# Side-chain swaps in a minibinder against a Solimonas DUF3261 protein

The binder covered a face of beta strands and adjoining loops on a DUF3261 domain-containing protein from Solimonas. This surface mixed aromatic and aliphatic side chains with scattered charges.

Target sequence: MTSCHGMARTGRRAGRQNISNSQQPSEFVFNFRSSSCIAPIAAALLLAACANGPAARPATGAATTLPLLPPASLGAPLQAQQILHAAYGSDEATLQCVVETDATLLSIVCLTALGQRVFTLTYDGHELKALRAPFAPGSIDPQRIVADLQLAYWPLAALQPAWQGAGYGVSEPRPGLRRVVRDGRLFAEVHSAAPALSNGHGAAWSARVWLVNFAYGYALDIETQVAAE

Starting minibinder: MKYSGDWLSNAIELLIEILKEMAEESGSKKLEKLFKKYTKKLEKLLEKVEEDEENEEEYADEVFELLKEYLKDEKKIEKEEEEEEEEE

Predicted complex (target, then binder):
């Protein structure tokens, strides 16, 4: 499992487009024998390892498939291009993705910086279909890709019931911050340069967005260009 | 316009808060040192951001580079601790 990557991407590409961001997670069940119980970071700890072994560690505790929302719950159709810089452990990747979504279908196609198709996926609210290139990292999980996209950009009112049903709390403690917890432990955060997550809307697509998943130990830096309307 | 510095400062402050909590609750000396190391790096960068609101994108790039370094170092420590436990 793994770690995926080894990219020497160092500088940033973007020039200018600017493509074109309390409670207390202190309550945790301690089995510090499993090394670095903190991994909750670290939940990862439990299994970043998760690594470990081909099997899904998350399947043990989380057992949860991350929730996916109907495409219509975004509230309006959208077409956009994204540049994603992903970091996971010592691995990193840059992807160029096209996102198209309307009331019935969400479609995502991602390419390498050289234009090679890495994966395609579609989700119609019931069935998630994905095709991966043979060279695509095995760590690419279509369910998580859609869940991350929706966590960043879908309305809070749509997310909260679905995520609660899967055992996660989603909140917006401060403007530009969306936070996810499970069992009192920090799972992920979305930071957005847009001024308003405050009204329950997701990040503005044109704003720079960071998603940090503390449980799985990865981060995304997302810059989006929305198609002209 | 000073608006743009607010989101980045807030994001850095939140990351610092998280790292400090992790350091207080860590059961691993190596991880505790890691959390404190990146807390200090982020604090220095926060000072720069608060003093210079015109270079937000360059500073945001620096923050993300620190996140990448953090994830890399954290993963290395996890592997080292797993190997030590298996050798016992």
């Amino acid at each position: 499992m793994t770690s995926c990557h080894g990219m020497a991407r160092t500088g940033r590409r973007a020039g200018r487009q600017n493509i074109s961001n309390s409670q207390q997670p202190s309550e945790f069940v301690f089995n510090f024998r499993s090394s670095s119980c903190i991994a909750p970071i670290a939940a990862a700890l439990l299994l970043a390892a998760c690594a470990n072994g081909p099997a899904a560690r998350p399947a043990t505790g989380a057992a949860t498939t991350l929730p996916l929302l109907p495409p219509a719950s975004l509230g309006a159709p959208l077409q956009a291009q994204q540049i994603l810089h992903a970091a996971y452990g010592s691995d990193e990747a840059t992807l160029q993705c096209v996102v198209e979504t309307d009331a019935t279908l969400l479609s995502i196609v991602c390419l390498t910086a050289l234009g090679q198709r890495v994966f395609t996926l579609t989700y119609d609210g019931h069935e998630l279909k994905a095709l991966r290139a043979p060279f695509a990292p095995g760590s690419i999980d279509p369910q998580r890709i859609v869940a991350d996209l929706q966590l960043a950009y879908w309305p809070l009112a749509a997310l909260q019931p679905a995520w609660q049903g899967a055992g996660y709390g989603v909140s917006e403690p401060r403007p530009g911050l969306r936070r996810v917890v499970r069992d009192g432990r920090l799972f992920a955060e979305v930071h957005s340069a847009a001024p308003a997550l405050s009204n329950g809307h997701g990040a503005a697509w044109s704003a720079r967005v960071w998603l940090v998943n503390f449980a799985y130990g990865y981060a995304l830096d997302i810059e989006t260009q929305v198609a002209a309307e | 316009m000073k608006y743009s510095g607010d989101w980045l400062s807030n994001a850095i402050e939140l990351l610092i808060e998280i790292l400090k909590e992790m350091a207080e609750e860590s059961g691993s000396k190596k991880l505790e040192k890691l959390f404190k190391k990146y807390t200090k790096k982020l604090e220095k960068l926060l000072e720069k951001v608060e003093e210079d609101e015109e270079n937000e994108e360059e500073y945001a790039d620096e923050v993300f580079e620190l996140l990448k370094e953090y994830l890399k170092d954290e993963k290395k420590i996890e592997k080292e601790e797993e190997e030590e436990e298996e050798e016992e």

The binder's first and third helices met the target around its Trp210. The first also reached the target's His191 and Phe214, while the third lay across Ala87 and Ala219. All structures and effects on binding were computed from predicted interfaces, not measured.

Each mutant was compared with the parent sequence, the best design up to that point. Swapped residues always belonged to the binder, and their contact partners to the target.

## Tryptophan in place of Asn10, leucine in place of Glu25

In the first helix, Asn10 grazed Arg174, and Glu25 brushed Phe30 and Ile38. Predicted affinity decreased sharply. No reliable binding arrangement emerged, and such faint original contacts did not explain why.

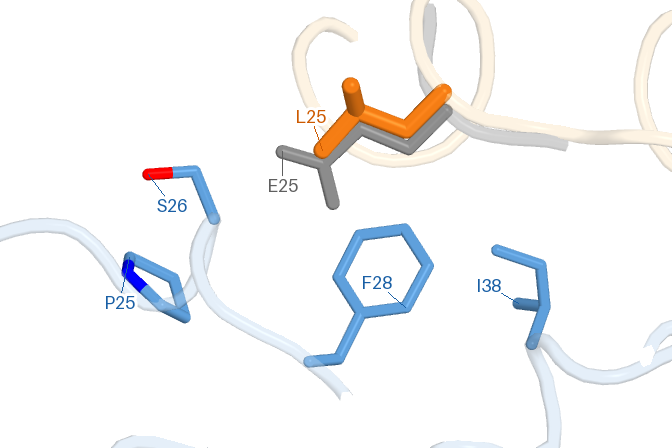
Leucine in place of Glu25 near target Phe28 and Ile38, with the old side chain gray, the new one orange and target residues blue. The close-ups each come from a single predicted structure, whose polar contacts are dashed; some don't hold up in repeat predictions, and the text doesn't count them.

## Lysine in place of Glu58

Glu58, in the third helix, had no lasting partner. The charge reversal was predicted to be tolerated but was not kept. Although the binder shifted, lysine found no partner either, which probably explained the indifference.

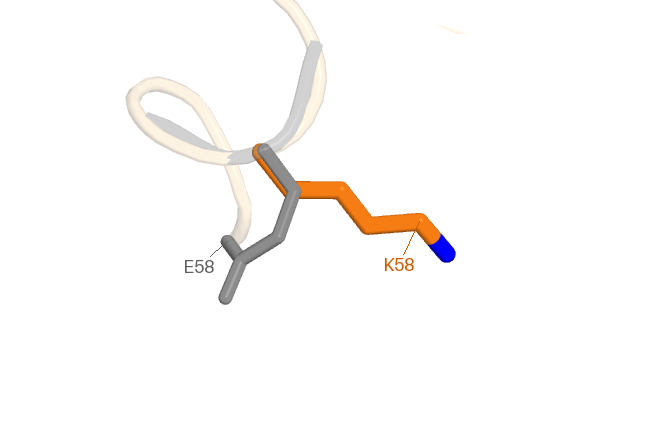
Lysine in place of Glu58, with no target residue near enough to draw.

## Phenylalanine in place of Gly27, arginine in place of Val63

Gly27 sat in a loop without stable target contact, whereas Val63 rested on Trp210. This mutant was far inferior by the score and could not be placed with confidence. A charge in a nonpolar contact may have been responsible, as may the loss of a flexible glycine.

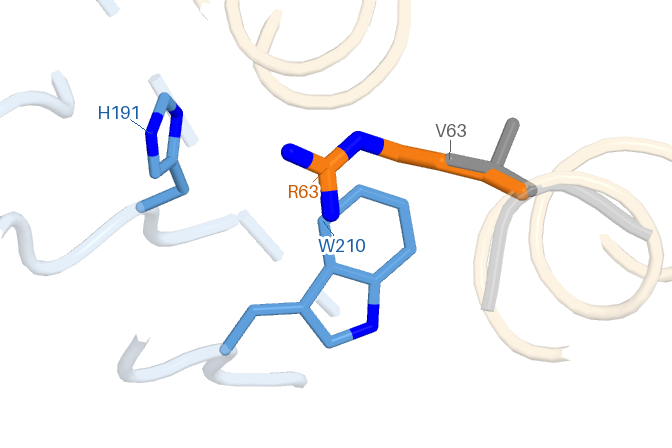
Arginine in place of Val63, beside target His191 and Trp210.

## Aspartate in place of Trp7, leucine in place of Lys68

Trp7, in the first helix, lay against Ser192, Ala193 and Trp210. Lys68, in the third, touched Ala87 and formed a salt bridge with Glu92. The pair was predicted to destabilize the complex severely. The binder's position became uncertain, plausibly because both aromatic packing and a charge pair were removed.

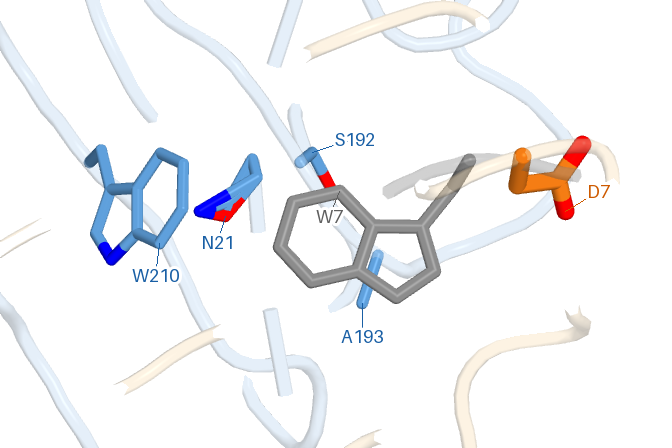
Aspartate in place of Trp7, near target Ser192, Ala193 and Trp210.

## Histidine in place of Trp7

Here only Trp7 changed, at its contact with Ser192, Ala193 and Trp210. The modelled interaction got much weaker, leaving no dependable arrangement. Histidine's smaller, more polar ring apparently could not replace the broad surface of the indole.

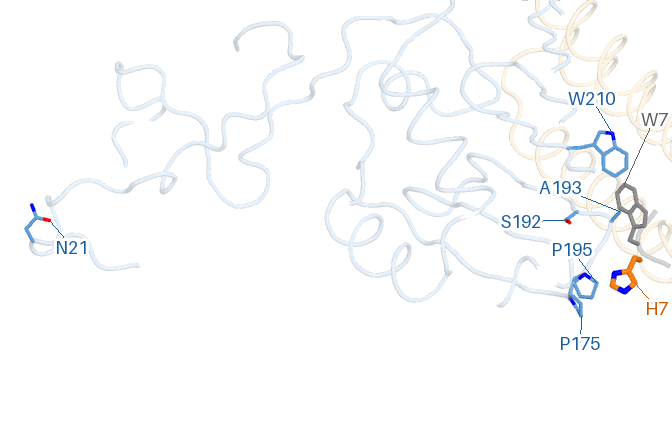
Histidine in place of Trp7, among target Ser192, Ala193, Pro195 and Trp210.

## Leucine in place of Ala60

Ala60 pressed its methyl group against Trp210 from the third helix. Enlarging it was predicted to be highly damaging. Leucine still touched Trp210, but the binder sat differently, suggesting that the original fit left little spare room.

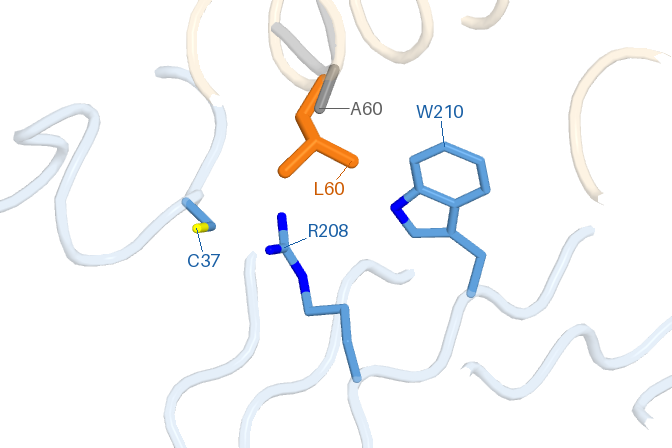
Leucine in place of Ala60, beside target Arg208 and Trp210.

## Arginine in place of Leu71

Farther along that helix, Leu71 covered Ala87, Gly217, Tyr218 and Ala219. A large decrease in predicted affinity followed, with no convincing placement of the binder. This patch probably offered a buried charge nothing to compensate for its lost water.

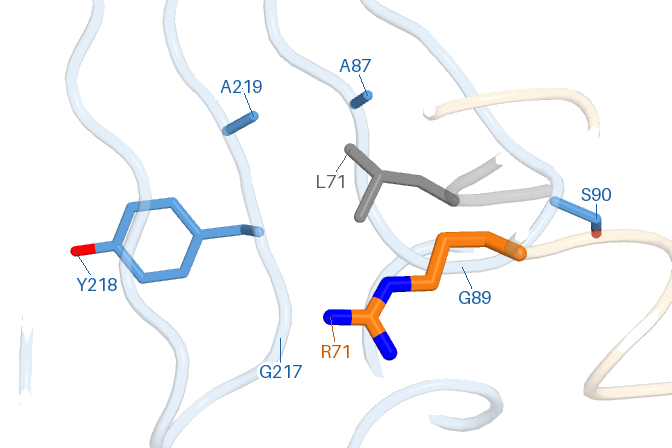
Arginine in place of Leu71, near target Ala87, Gly217, Tyr218 and Ala219.

## Serine in place of Leu8, valine in place of Ile18

Along the first helix, Leu8 met Trp210, and Ile18 met Leu186 and Phe214. Together the swaps were predicted to destabilize the complex greatly, and its geometry became unreliable. Both trimmed nonpolar surface, a likely cause, though neither was tested alone.

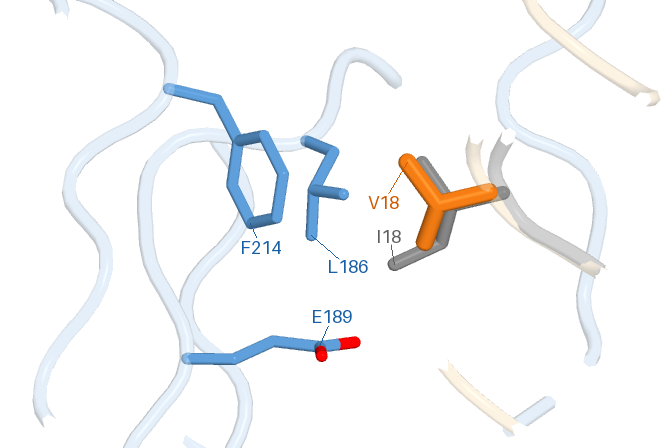
Valine in place of Ile18, near target Leu186, Glu189 and Phe214.

## Histidine in place of Lys75

Lys75, in the third helix, leaned on Gly89 in a target loop. The mutant was superior by the score and became the parent sequence. Histidine kept that contact, while the binder shifted and its Phe64 left His85. A flat ring may have suited the exposed glycine backbone better than a flexible chain, but the contacts gave no clear explanation.

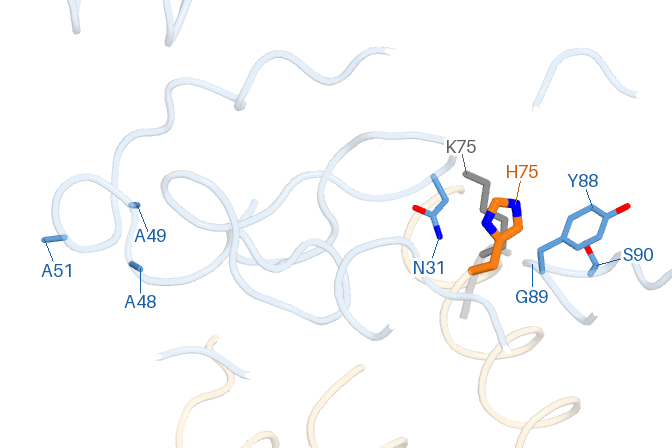
Histidine in place of Lys75, beside target Tyr88, Gly89 and Ser90.

## Alanine in place of Glu82

Glu82, late in the third helix, made no persistent target contact. Predicted affinity stayed about level, and the parent sequence stood. Alanine was equally unengaged, although the binder moved and its Phe64 regained His85.

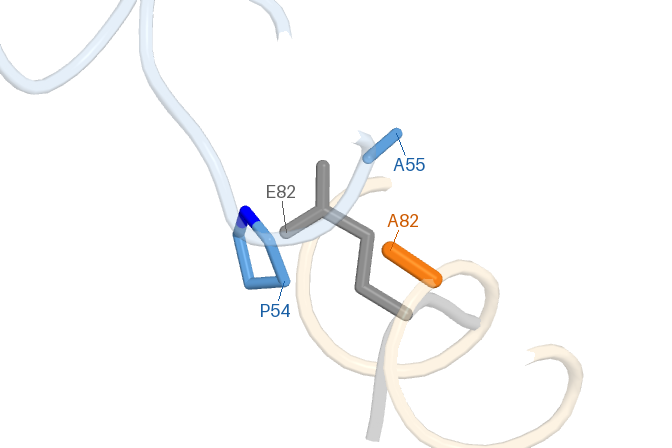
Alanine in place of Glu82, near target Pro54 and Ala55.

## Asparagine in place of Asp61, tryptophan in place of Phe64

In the third helix, Asp61 formed a salt bridge with Arg208 but lay near the negative Asp221. Phe64 contacted Trp210, Ala219, Leu220 and Asp221. The modelled interaction got stronger, and both swaps were carried forward.

Asn61 hydrogen-bonded to Arg208, while Trp64 exchanged Trp210 for His85 and Ala87 and kept the other partners. As the binder shifted, its Ala11, Leu15 and Met22 picked up Trp210, His191 and Phe214 respectively, and its Trp7 lost Ser192. Relief of charge repulsion, a wider ring or both could have helped.

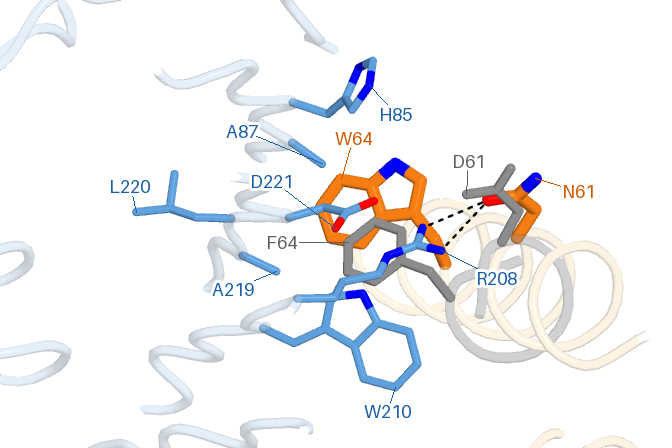
Tryptophan in place of Phe64 and asparagine in place of Asp61, near target His85, Ala87, Arg208 and Asp221.

## Aspartate in place of Glu21, methionine in place of Glu78

Glu21, in the first helix, lacked a regular partner, while Glu78, in the third, paired with Arg33. The swaps were predicted to be tolerated, without displacing the parent sequence. Neither new residue engaged the target, and the recent changes in first-helix contacts reversed. The Arg33 salt bridge therefore seemed dispensable.

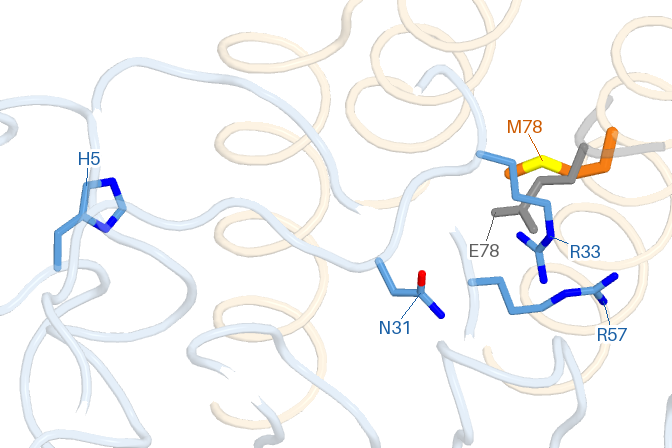
Methionine in place of Glu78, near target Asn31, Arg33 and Arg57.

## Isoleucine in place of Ala60, phenylalanine in place of Leu67

Ala60 faced Trp210, and Leu67, two turns along, touched Val212. This mutant proved far inferior by the score. Ile60 reached Arg208 and Trp210, and Phe67 reached Trp210 and Val212, but the binder shifted and lost other contacts, including that of its Leu71 with Ala219. Crowding at position 60 would fit the earlier leucine result, although phenylalanine may have contributed.

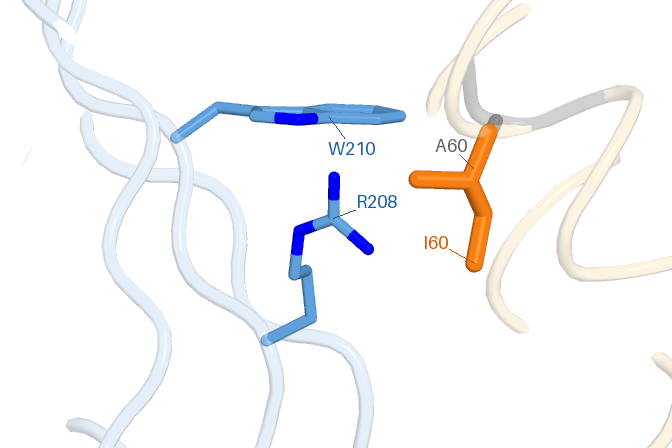
Isoleucine in place of Ala60, beside target Arg208 and Trp210.

## Aspartate in place of Glu57, asparagine in place of Trp64

In the third helix, Glu57 only skimmed Arg208, whereas Trp64 spanned His85, Ala87 and Ala219 through Asp221. Predicted affinity decreased steeply, and no trustworthy arrangement remained. Losing the large ring was the likelier cause, though the swaps were not separated.

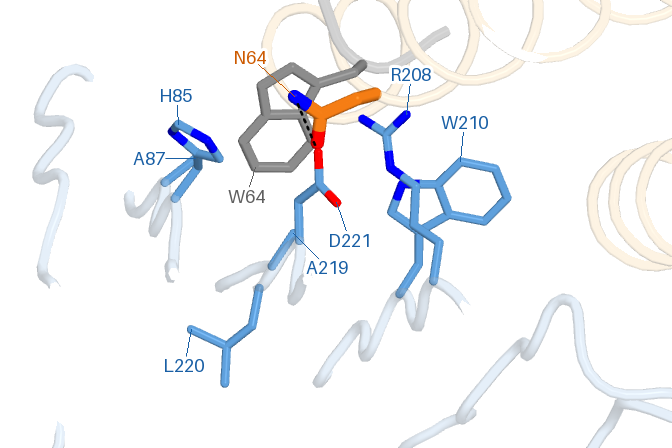
Asparagine in place of Trp64, near target His85, Ala87, Ala219 and Asp221.

## Aspartate in place of Leu14, methionine in place of Leu67

Leu14, in the first helix, lay against Arg174, Leu177 and His191, and Leu67 against Val212. The combination was predicted to be advantageous and was kept.

Asp14 retained only His191, while Met67 touched both Trp210 and Val212. The binder shifted, and its Asn10 gained packing and a backbone hydrogen bond with Arg174. Its Glu17 lost a salt bridge to that arginine, and its Ala11 left Trp210. Flexible methionine may have filled space without strain, or the rearrangement around Arg174 may have helped; neither swap could be credited alone.

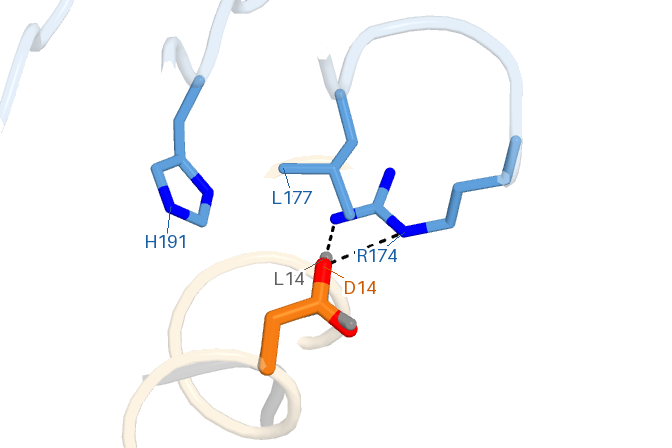
Aspartate in place of Leu14, near target Arg174, Leu177 and His191.

## What the predictions favored

The best design carried Asp14, Asn61, Trp64, Met67 and His75. It was far superior to the start by the score, with a confidently predicted interface.

Final sequence: MKYSGDWLSNAIEDLIEILKEMAEESGSKKLEKLFKKYTKKLEKLLEKVEEDEENEEEYANEVWELMKEYLKDEHKIEKEEEEEEEEE

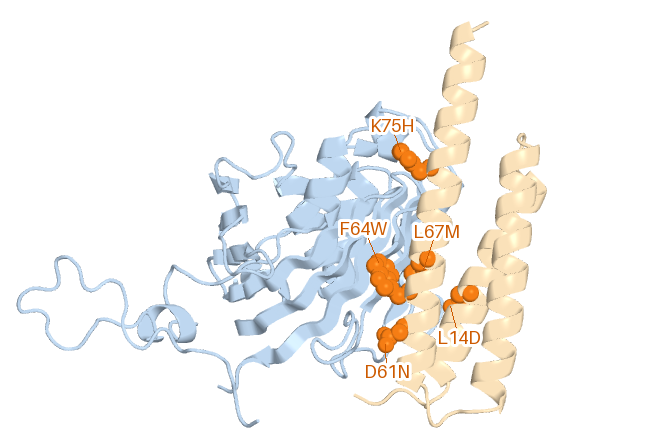
The whole final complex, with the target pale blue, the binder pale orange and side chains differing from the start as orange spheres.

The predictions favored a nonpolar binder face fitted around the target's Trp210 and neighboring strands. Single swaps supported a large aromatic at binder position 7, a small residue at 60, a hydrophobic one at 71 and histidine over lysine at 75. Paired swaps less directly supported asparagine at 61 with tryptophan at 64, aspartate at 14 with methionine at 67, and retaining the binder's nonpolar Leu8, Ile18 and Val63.

Changes at the peripheral binder positions 21, 58, 78 and 82 made little predicted difference. The changes to avoid were shrinking the aromatic anchors, putting arginine into the nonpolar contacts and adding bulk at position 60.